# Substitutions in a nanobody against 6-pyruvoyl tetrahydrobiopterin synthase

The target is 6-pyruvoyl tetrahydrobiopterin synthase, an enzyme of tetrahydrobiopterin biosynthesis. The binder is a nanobody of 126 residues, numbered sequentially along the chain. Every structure and every outcome below is computed, not measured, so real binding could turn out differently.

Target: MYKLVSFVAVVVTVHGEVDPVTGMVMNLTDLKEYMEEAIMKPLDHKNLDLDVPYFADIVSTTENVAVYIWENLQKFLPVGVLYKVKVYETDNNIVVYKGE

Starting design: QVQLQESGGGLVQAGGSLRLSCAASGNIKGIISMGWYRQAPGKERELVASIFDDGGTPYADSVKGRFTISRDNAKNTVYLQMNSLKPEDTAVYYCAAMKIEIPQGPELEIVIKRYWGQGTQVTVSS

In silico complex, binder last:
């Protein structure tokens, strides 16, 4: 049983064309908001198996947490922009998911 | 780096009140939430209360109606007002912050990291 409160870090990598006006792939304030809505609010401080409906029928391994985060972020991001989700359960226990 | 300094812990009789403070310093830009966790002897660390940038304030069921989290943005400080304290509230209370970082690099990466304070003891005597 994992509690998300114990993870060290989550790293999300996005790809896409750079907007010629802003010089950025996307608005950083929007990205912060997507991270909060897709990752922090649903998972932070939760008992994944008891409090998160997705994990009622799916074992909350670090690999499955990475898939969950990917799927939630995809709801906010344009198709093709989300490249990689990396979850550090510890500095030495790391999972990378690329939408396989 | 983020430094978190807790204060306000101590010994109090059941039914009493305490107010915890946690001041954030260092590289604090990008903090998206701050909150309090607690760990009693022999138990896992658990959420007590958290406060998000948008004002959302989730509480553990065991403290709802008794504890109130608040934030002073000018001081980068979060507070936990603890009323109607019970012996089962006895624990080390830890301040925590979640920070979003966007490191410079060849790809656009968004990083969420968690930072912890050293903790402050709260003891509630019967």
């Amino acid at each position: 049983m994992y509690k998300l409160v114990s993870f060290v870090a989550v790293v999300v990598t996005v790809h896409g064309e750079v907007d010629p006006v802003t010089g950025m792939v996307m608005n950083l304030t929007d990205l912060k908001e997507y991270m909060e809505e897709a990752i922090m609010k649903p998972l932070d401080h939760k008992n994944l198996d008891l409090d998160v409906p997705y994990f009622a029928d799916i074992v909350s391994t670090t690999e499955n947490v990475a898939v969950y985060i990917w799927e939630n972020l995809q709801k906010f991001l344009p198709v093709g922009v989300l490249y990689k989700v990396k979850v550090y359960e510890t500095d030495n226990n790391i999972v990378v998911y690329k939408g396989e | 780096q983020v430094q978190l300094q807790e204060s306000g812990g101590g010994l109090v009789q059941a039914g009493g009140s305490l107010r915890l403070s946690c001041a954030a310093s260092g590289n604090i830009k990008g903090i998206i939430s701050m909150g309090w966790y607690r760990q009693a002897p022999g138990k896992e660390r658990e959420l007590v209360a958290s406060i998000f940038d948008d004002g959302g304030t989730p509480y553990a069921d065991s403290v709802k109606g008794r504890f109130t989290i608040s934030r002073d943005n000018a001081k980068n400080t979060v507070y936990l007002q603890m009323n109607s304290l019970k012996p089962e509230d006895t624990a080390v209370y830890y301040c925590a912050a979640m920070k979003i970082e966007i490191p410079q690099g060849p790809e656009l990466e968004i990083v969420i990291k968690r930072y912890w304070g050293q903790g402050t003891q709260v003891t509630v005597s019967s």

In the starting model, CDR3 lies along the target strand V8 to V14. Backbone hydrogen bonds pair the binder's L108, I110, I112 and R114 with the target's V14, V12, V10 and V8. The side chains of I110 and I112 also reach the target's helical residues L31, M35, I39 and M40, while E109 and V111 meet V11 on the strand. R114 forms a salt bridge with the target's D44.

The other loops sit nearby. In CDR1, I32 contacts the target's K32, E36 and M40. In CDR2, F52 and P58 lie against H45, and D53 and D54 form salt bridges with K32 and K41.

Each mutant below is built on the working design, the best so far. The headings name the substitutions, so pause at each one and predict the result.

## I110D and V111H

This mutant replaces two neighbouring CDR3 residues, I110D and V111H, and its predicted affinity is much lower. The working design stays as it is. Before the change, I110 sits among the target's V14, L31 and M35, and V111 rests on V11. The model settles on no reliable pose for the mutant, so its new contacts cannot be read. A likely reason is that D110 would bring a negative charge into a greasy pocket, though V111H may share the blame.

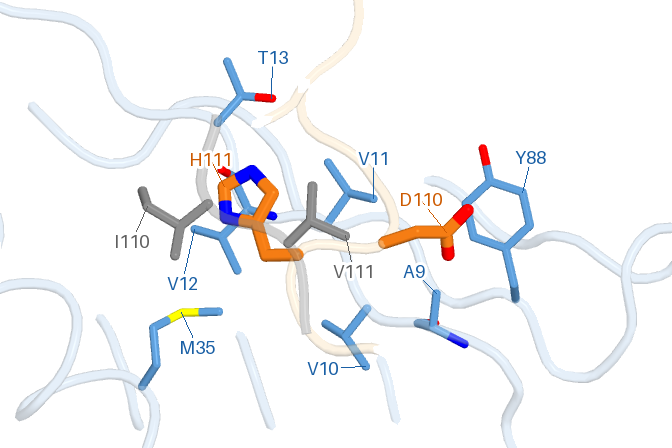
I110D and V111H, laid onto the earlier design's pose, with the old side chains in gray, the new ones in orange and target residues including V10, V12, L31's neighbour M35 and T13 in blue. Dashes in these pictures mark polar contacts in a single prediction; the text follows the consensus of the predictions, so the two can differ.

## I100L and I112L

Both substitutions, I100L and I112L, swap one CDR3 aliphatic side chain for another of the same size. Predicted affinity is higher, and both are carried forward. I100 touches only the target's K32, whereas L100 also reaches M35. L112 keeps the contacts of I112: M35, I39 and M40, plus the backbone pairing with V10. The extra contact at M35 may help, but the two changes are not separated here.

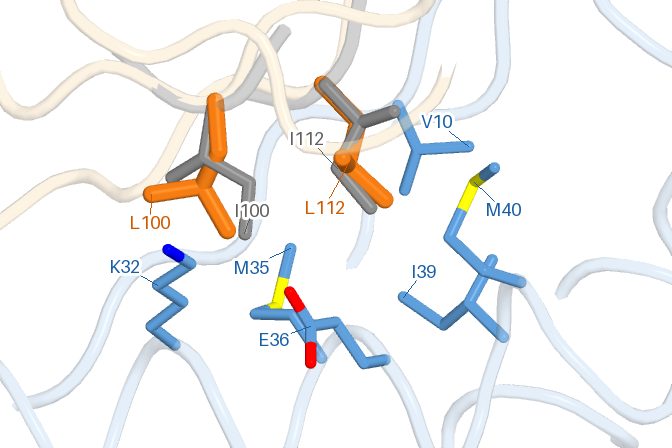
I100L and I112L beside the target's K32, M35, I39 and M40.

## I32W, E107P and V111I

Here I32W in CDR1 joins E107P and V111I in CDR3, and the predicted affinity of the mutant is lower. None of the three is kept. W32 still lies on the target's E36 and M40 but no longer on K32. P107 stays against T13 and loses the hydrogen bond that E107 makes to H15. I111 covers V11 just as V111 does. The lost polar contact could contribute, but the trial cannot say which substitution costs most.

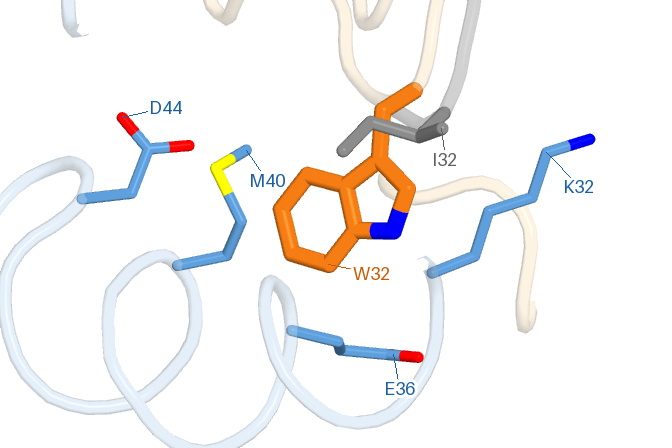
I32W near the target's K32, E36, M40 and D44.

## D53W, E107H and E109S

With D53W in CDR2 and E107H and E109S in CDR3, predicted affinity is lower, and the working design is unchanged. D53 forms a salt bridge with the target's K32, although E36, of like charge, is also close. W53 finds no lasting contact. H107 keeps T13 but not the hydrogen bond to H15, and S109 exchanges packing on V11 and T13 for a hydrogen bond to T13. Losing the charge pair at K32 is one plausible cost among several.

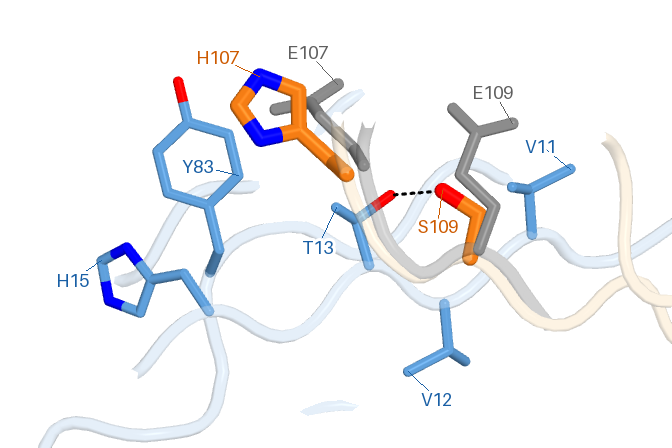
E107H and E109S beside the target's V11, T13 and H15.

## F52R and L112R

F52R in CDR2 and L112R in CDR3 each introduce an arginine, and predicted affinity falls a long way. Neither is adopted. F52 rests on the target's H45, and L112 lies among M35, I39 and M40. This mutant, too, has no pose that can be trusted. The probable problem at position 112 is a positive charge placed among hydrophobic side chains, but F52R changes at the same time.

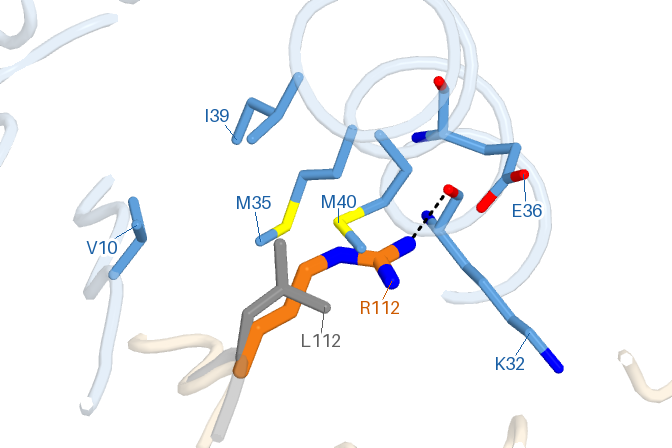
L112R among the target's V10, M35, I39 and M40.

## I32Y, E107D and L112I

This mutant combines I32Y, E107D and L112I, the last of which restores the starting residue. Predicted affinity is much lower, so L112 remains in the working design. Y32 gives up K32 and E36 on the target but gains contact and a hydrogen bond with D44. D107 keeps T13 and loses H15. I112 holds all of L112's contacts and adds F7. The contacts do not account for so large a drop.

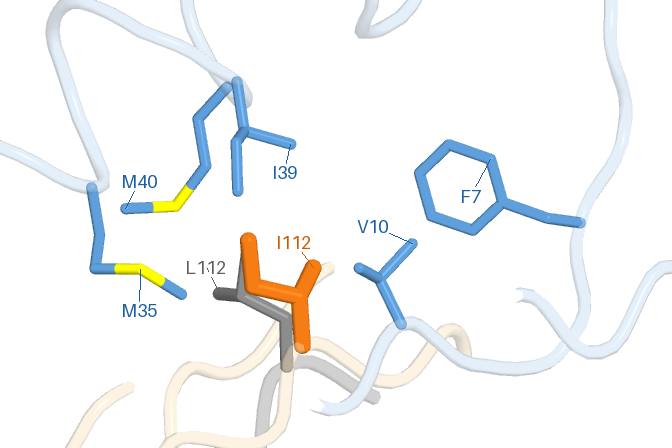
L112I near the target's F7, V10, M35, I39 and M40.

## I32W and I110A

I32W returns, now paired with I110A, and predicted affinity is essentially unchanged. The working design keeps I32 and I110. W32 makes a hydrogen bond to the target's E36 and spreads over M40, K41 and D44. A110 preserves the backbone pairing with V12 and the contacts with L31 and M35, losing only V14. The wider reach of W32 may offset the smaller side chain at 110, but the pair was tested together.

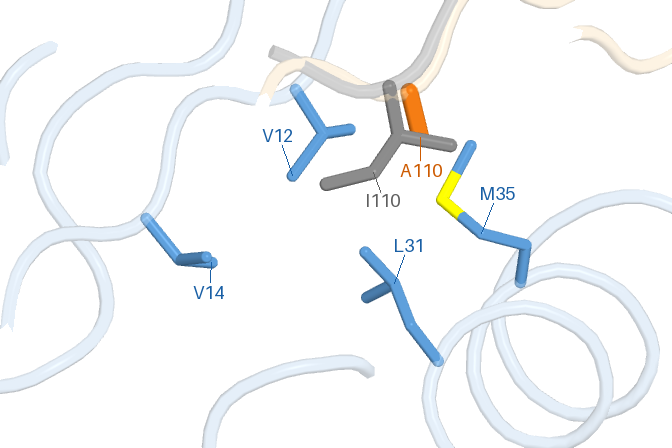
I110A beside the target's V12, V14, L31 and M35.

## I32W, M34T and R114Y

Two CDR1 substitutions, I32W and M34T, accompany R114Y at the end of CDR3. The predicted affinity is higher, and all three enter the working design. W32 contacts the target's E36 and M40, while T34 only grazes H45. At 114, the arginine's salt bridge with D44 disappears. Y114 instead hydrogen-bonds to D44 and covers V5, F7 and H45, with the backbone pairing to V8 intact. An aromatic ring that also carries a polar group plausibly suits this mixed patch.

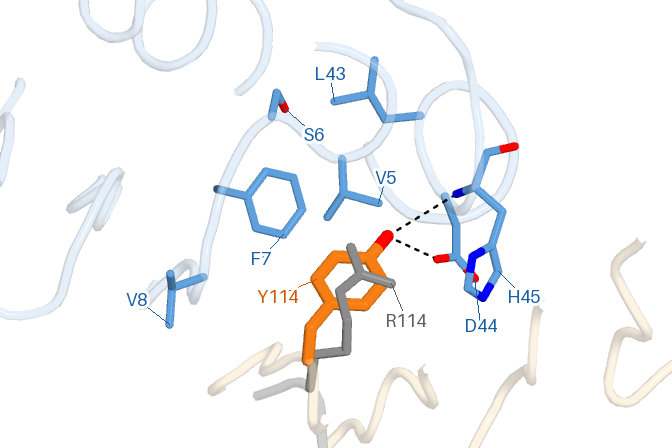
R114Y beside the target's V5, F7, V8, D44 and H45.

## M98L, I110A and L112P

M98L, I110A and L112P all fall in CDR3, and together they leave predicted affinity about where it was. The working design does not change. L98 keeps the target's M40 and D44 and adds F7. A110 retains every contact I110 has in the current model. P112 still touches M35 and I39, gains F7 and V10, and loses M40. Since all three new side chains are nonpolar, the hydrophobic character of the surface is largely preserved, which fits the flat result.

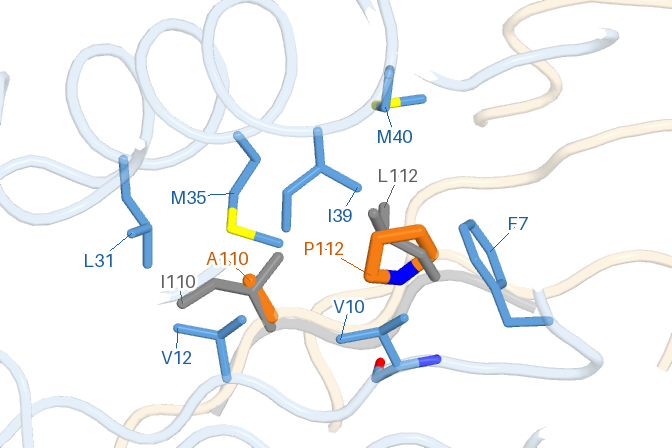
I110A and L112P among the target's F7, V12, L31, M35 and I39.

## L100T and L108F

For L100T with L108F, predicted affinity is lower, and both leucines stay. T100 keeps the target's M40 but loses K32. F108 holds its backbone pairing with V14, yet its side chain leaves V14, L28 and L31 for M24 and V25. The larger ring may not fit where leucine does, though L100T could also be responsible.

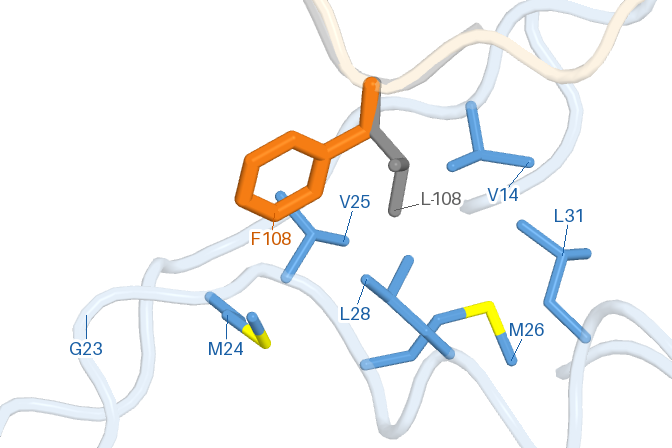
L108F near the target's V14, M24, V25, L28 and L31.

## E107P, I110A and K113R

Three CDR3 substitutions come together: E107P, I110A and K113R. Predicted affinity is higher, and all three are carried forward. P107 keeps the target's T13 while giving up H15. A110 again holds V12, L31 and M35, and R113 rests on A9 as K113 does. Nearby, E109 gains a hydrogen bond to T13, and L100 regains M35. Those neighbouring gains may matter more than the substituted side chains, whose own contacts barely improve.

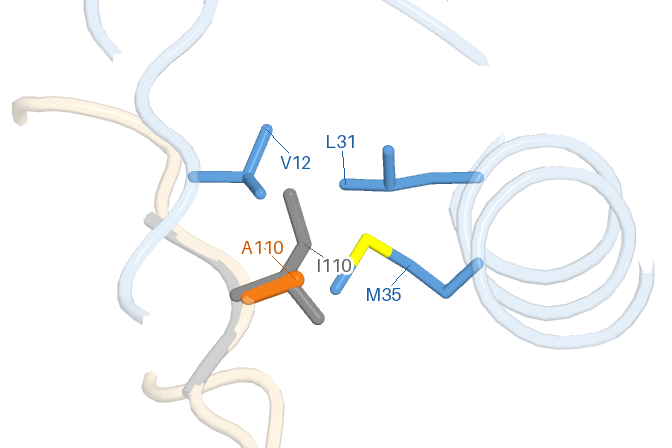
I110A beside the target's V12, L31 and M35.

## F52Y and Y114W

F52Y in CDR2 and Y114W in CDR3 exchange one aromatic residue for another. Predicted affinity rises, and both join the working design. Y52 stays on the target's H45 and adds a side-chain hydrogen bond to the backbone of D44. W114 gives up H45 but covers L4, V5, F7, A9 and V10, keeping its hydrogen bond to D44. The larger nonpolar surface of tryptophan is a reasonable explanation, with some credit possibly due to Y52.

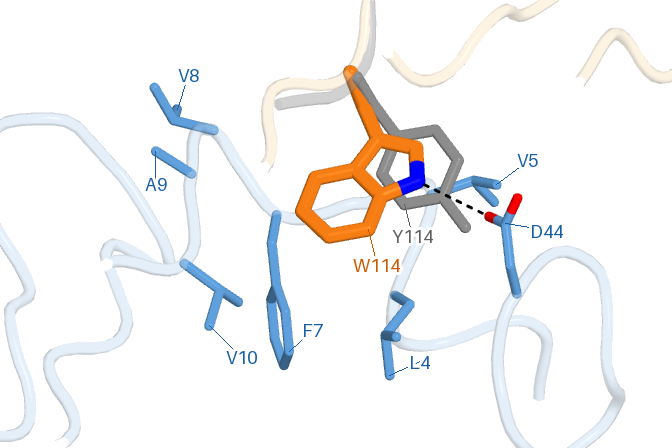
Y114W across the target's L4, V5, F7, A9, V10 and D44.

## M98R and E109H

M98R and E109H, both in CDR3, give a mutant whose predicted affinity is much lower, and neither is kept. R98 gains a salt bridge with the target's D44 but loses M40. H109 still lies on V11 and T13, without the hydrogen bond to T13. S33 also loses its hydrogen bonds to D44 and H45. The new charge pair evidently does not compensate in the model, perhaps because a hydrophobic contact is lost with it.

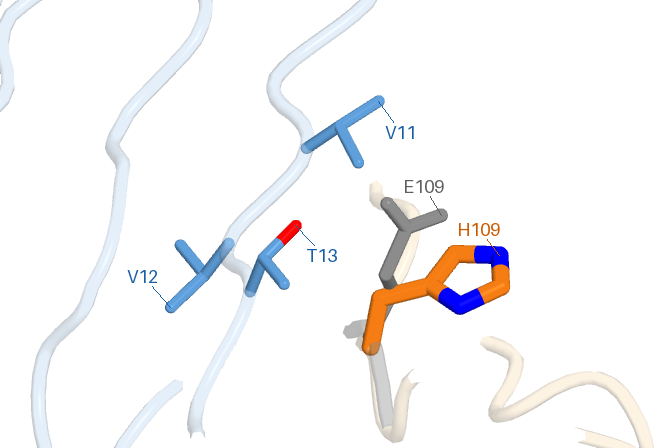
E109H beside the target's V11, V12 and T13.

## S33K and E109D

With S33K in CDR1 and E109D in CDR3, predicted affinity drops sharply, and the working design stands. S33 makes hydrogen bonds to the target's D44 and H45; K33 forms a salt bridge with D44 instead. D109 repeats all of E109's contacts with V11 and T13. Meanwhile the framework residue Y37 loses Y2 and H45. The bulkier lysine may disturb this crowded corner, but the contacts do not settle the matter.

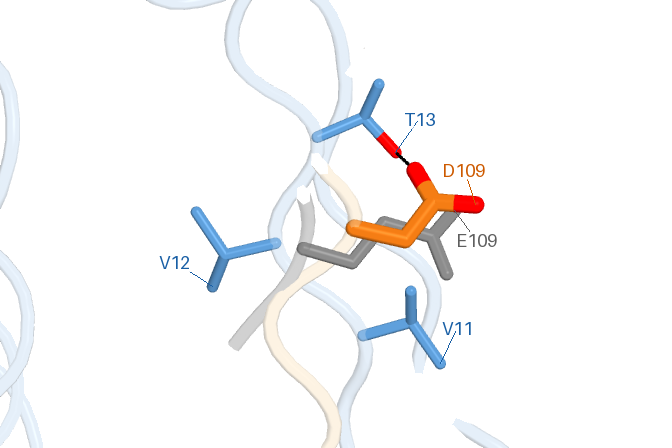
E109D beside the target's V11, V12 and T13.

## Y52H and I102R

Y52H in CDR2 and I102R in CDR3 yield a lower predicted affinity, and Y52 and I102 are retained. H52 only brushes the target's D44 and H45, losing the hydrogen bond Y52 makes to the backbone of D44. R102 has no stable contact, where I102 lies on L31 and K32. A positive charge close to K32 is likely to be unwelcome, but the weaker contact at 52 may count as well.

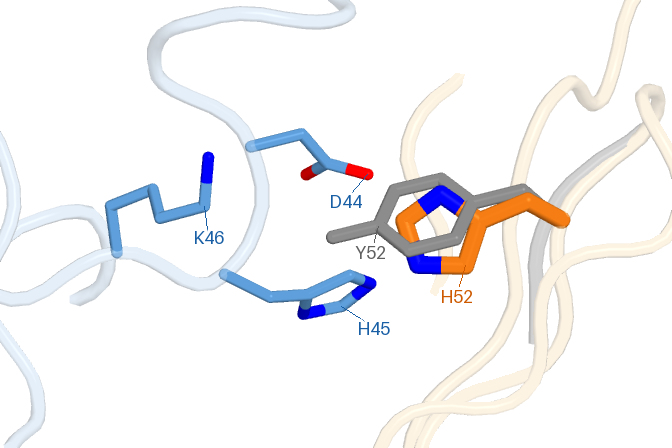
Y52H near the target's D44, H45 and K46.

## S33R, S50T and R113Y

This mutant carries S33R in CDR1, S50T in CDR2 and R113Y in CDR3. Its predicted affinity is much lower, and nothing is carried forward. R33 leaves the target's D44 and H45 to form a salt bridge with E36 and touch M40. T50 loses H45, and Y113 stays on A9. Y37 also comes away from Y2 and V5. As with K33, a large charged side chain at 33 may displace its neighbours, though three changes are mixed here.

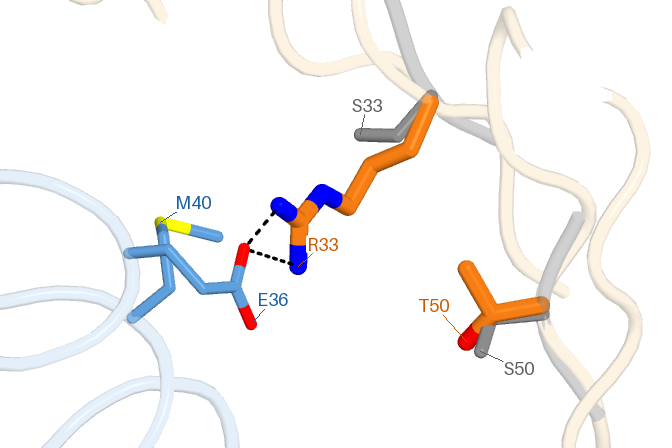
S33R and S50T near the target's E36 and M40, with the old binder laid onto the new pose.

## W32T and L108W

W32T shrinks a CDR1 side chain while L108W enlarges one in CDR3, and predicted affinity is lower. W32 and L108 both remain. T32 keeps only the target's M40, losing E36 and K41. W108 still touches V14 but, like F108 earlier, turns from L28 and L31 to M24 and V25. Lost contact area at 32 is a fair inference, and the shift at 108 may add to it.

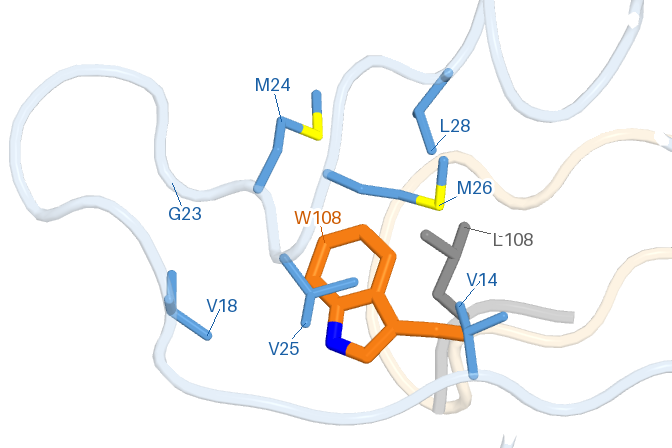
L108W near the target's V14, M24, V25 and L28.

## The final design

The overall best is the design formed by F52Y and Y114W on top of the earlier accepted changes. Relative to the start it carries I32W, M34T, F52Y, I100L, E107P, I110A, I112L, K113R and R114W, and its predicted affinity is much higher.

Final design: QVQLQESGGGLVQAGGSLRLSCAASGNIKGIWSTGWYRQAPGKERELVASIYDDGGTPYADSVKGRFTISRDNAKNTVYLQMNSLKPEDTAVYYCAAMKLEIPQGPPLEAVLRWYWGQGTQVTVSS

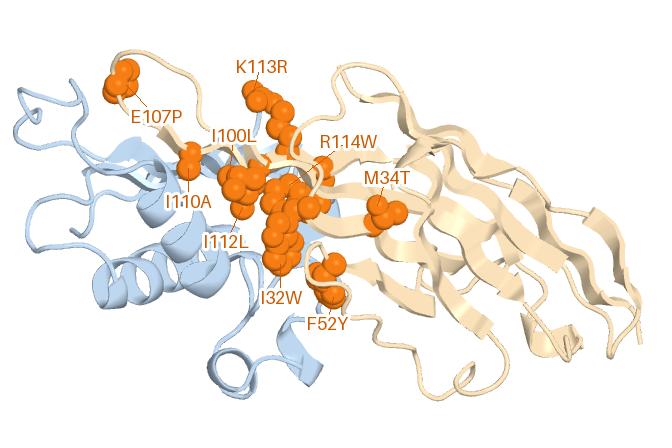
The whole final complex, with the target in pale blue, the binder in pale orange and the side chains that differ from the start as orange spheres.

## What this target wants from a binder

The predictions favor a CDR3 that pairs by its backbone with the target strand V8 to V14 and presents nonpolar side chains to the neighbouring helix. Positions 110 and 112 carry much of this contact. Alanine is tolerated at 110, and leucine is the choice at 112. Mutants with a charge at either position fare very badly. L108 suits L28 and L31, and both larger aromatics tried there come with lower predicted affinity.

At 114, a broad aromatic side chain that can also hydrogen-bond to D44 looks best, with tryptophan following tyrosine in the accepted designs. At 32, tryptophan works well in the final setting, although its results vary with its partners. Y52 and the small S33 serve the D44 and H45 corner.

The models advise against large charged residues at 33, and against arginine at 52, 98, 102 or 112. New salt bridges at 33 and 98 do not rescue those mutants. E109 is best left alone: every mutant that replaces it scores lower, though always alongside other changes. Most of these lessons come from combined substitutions, so single changes would be the natural next test.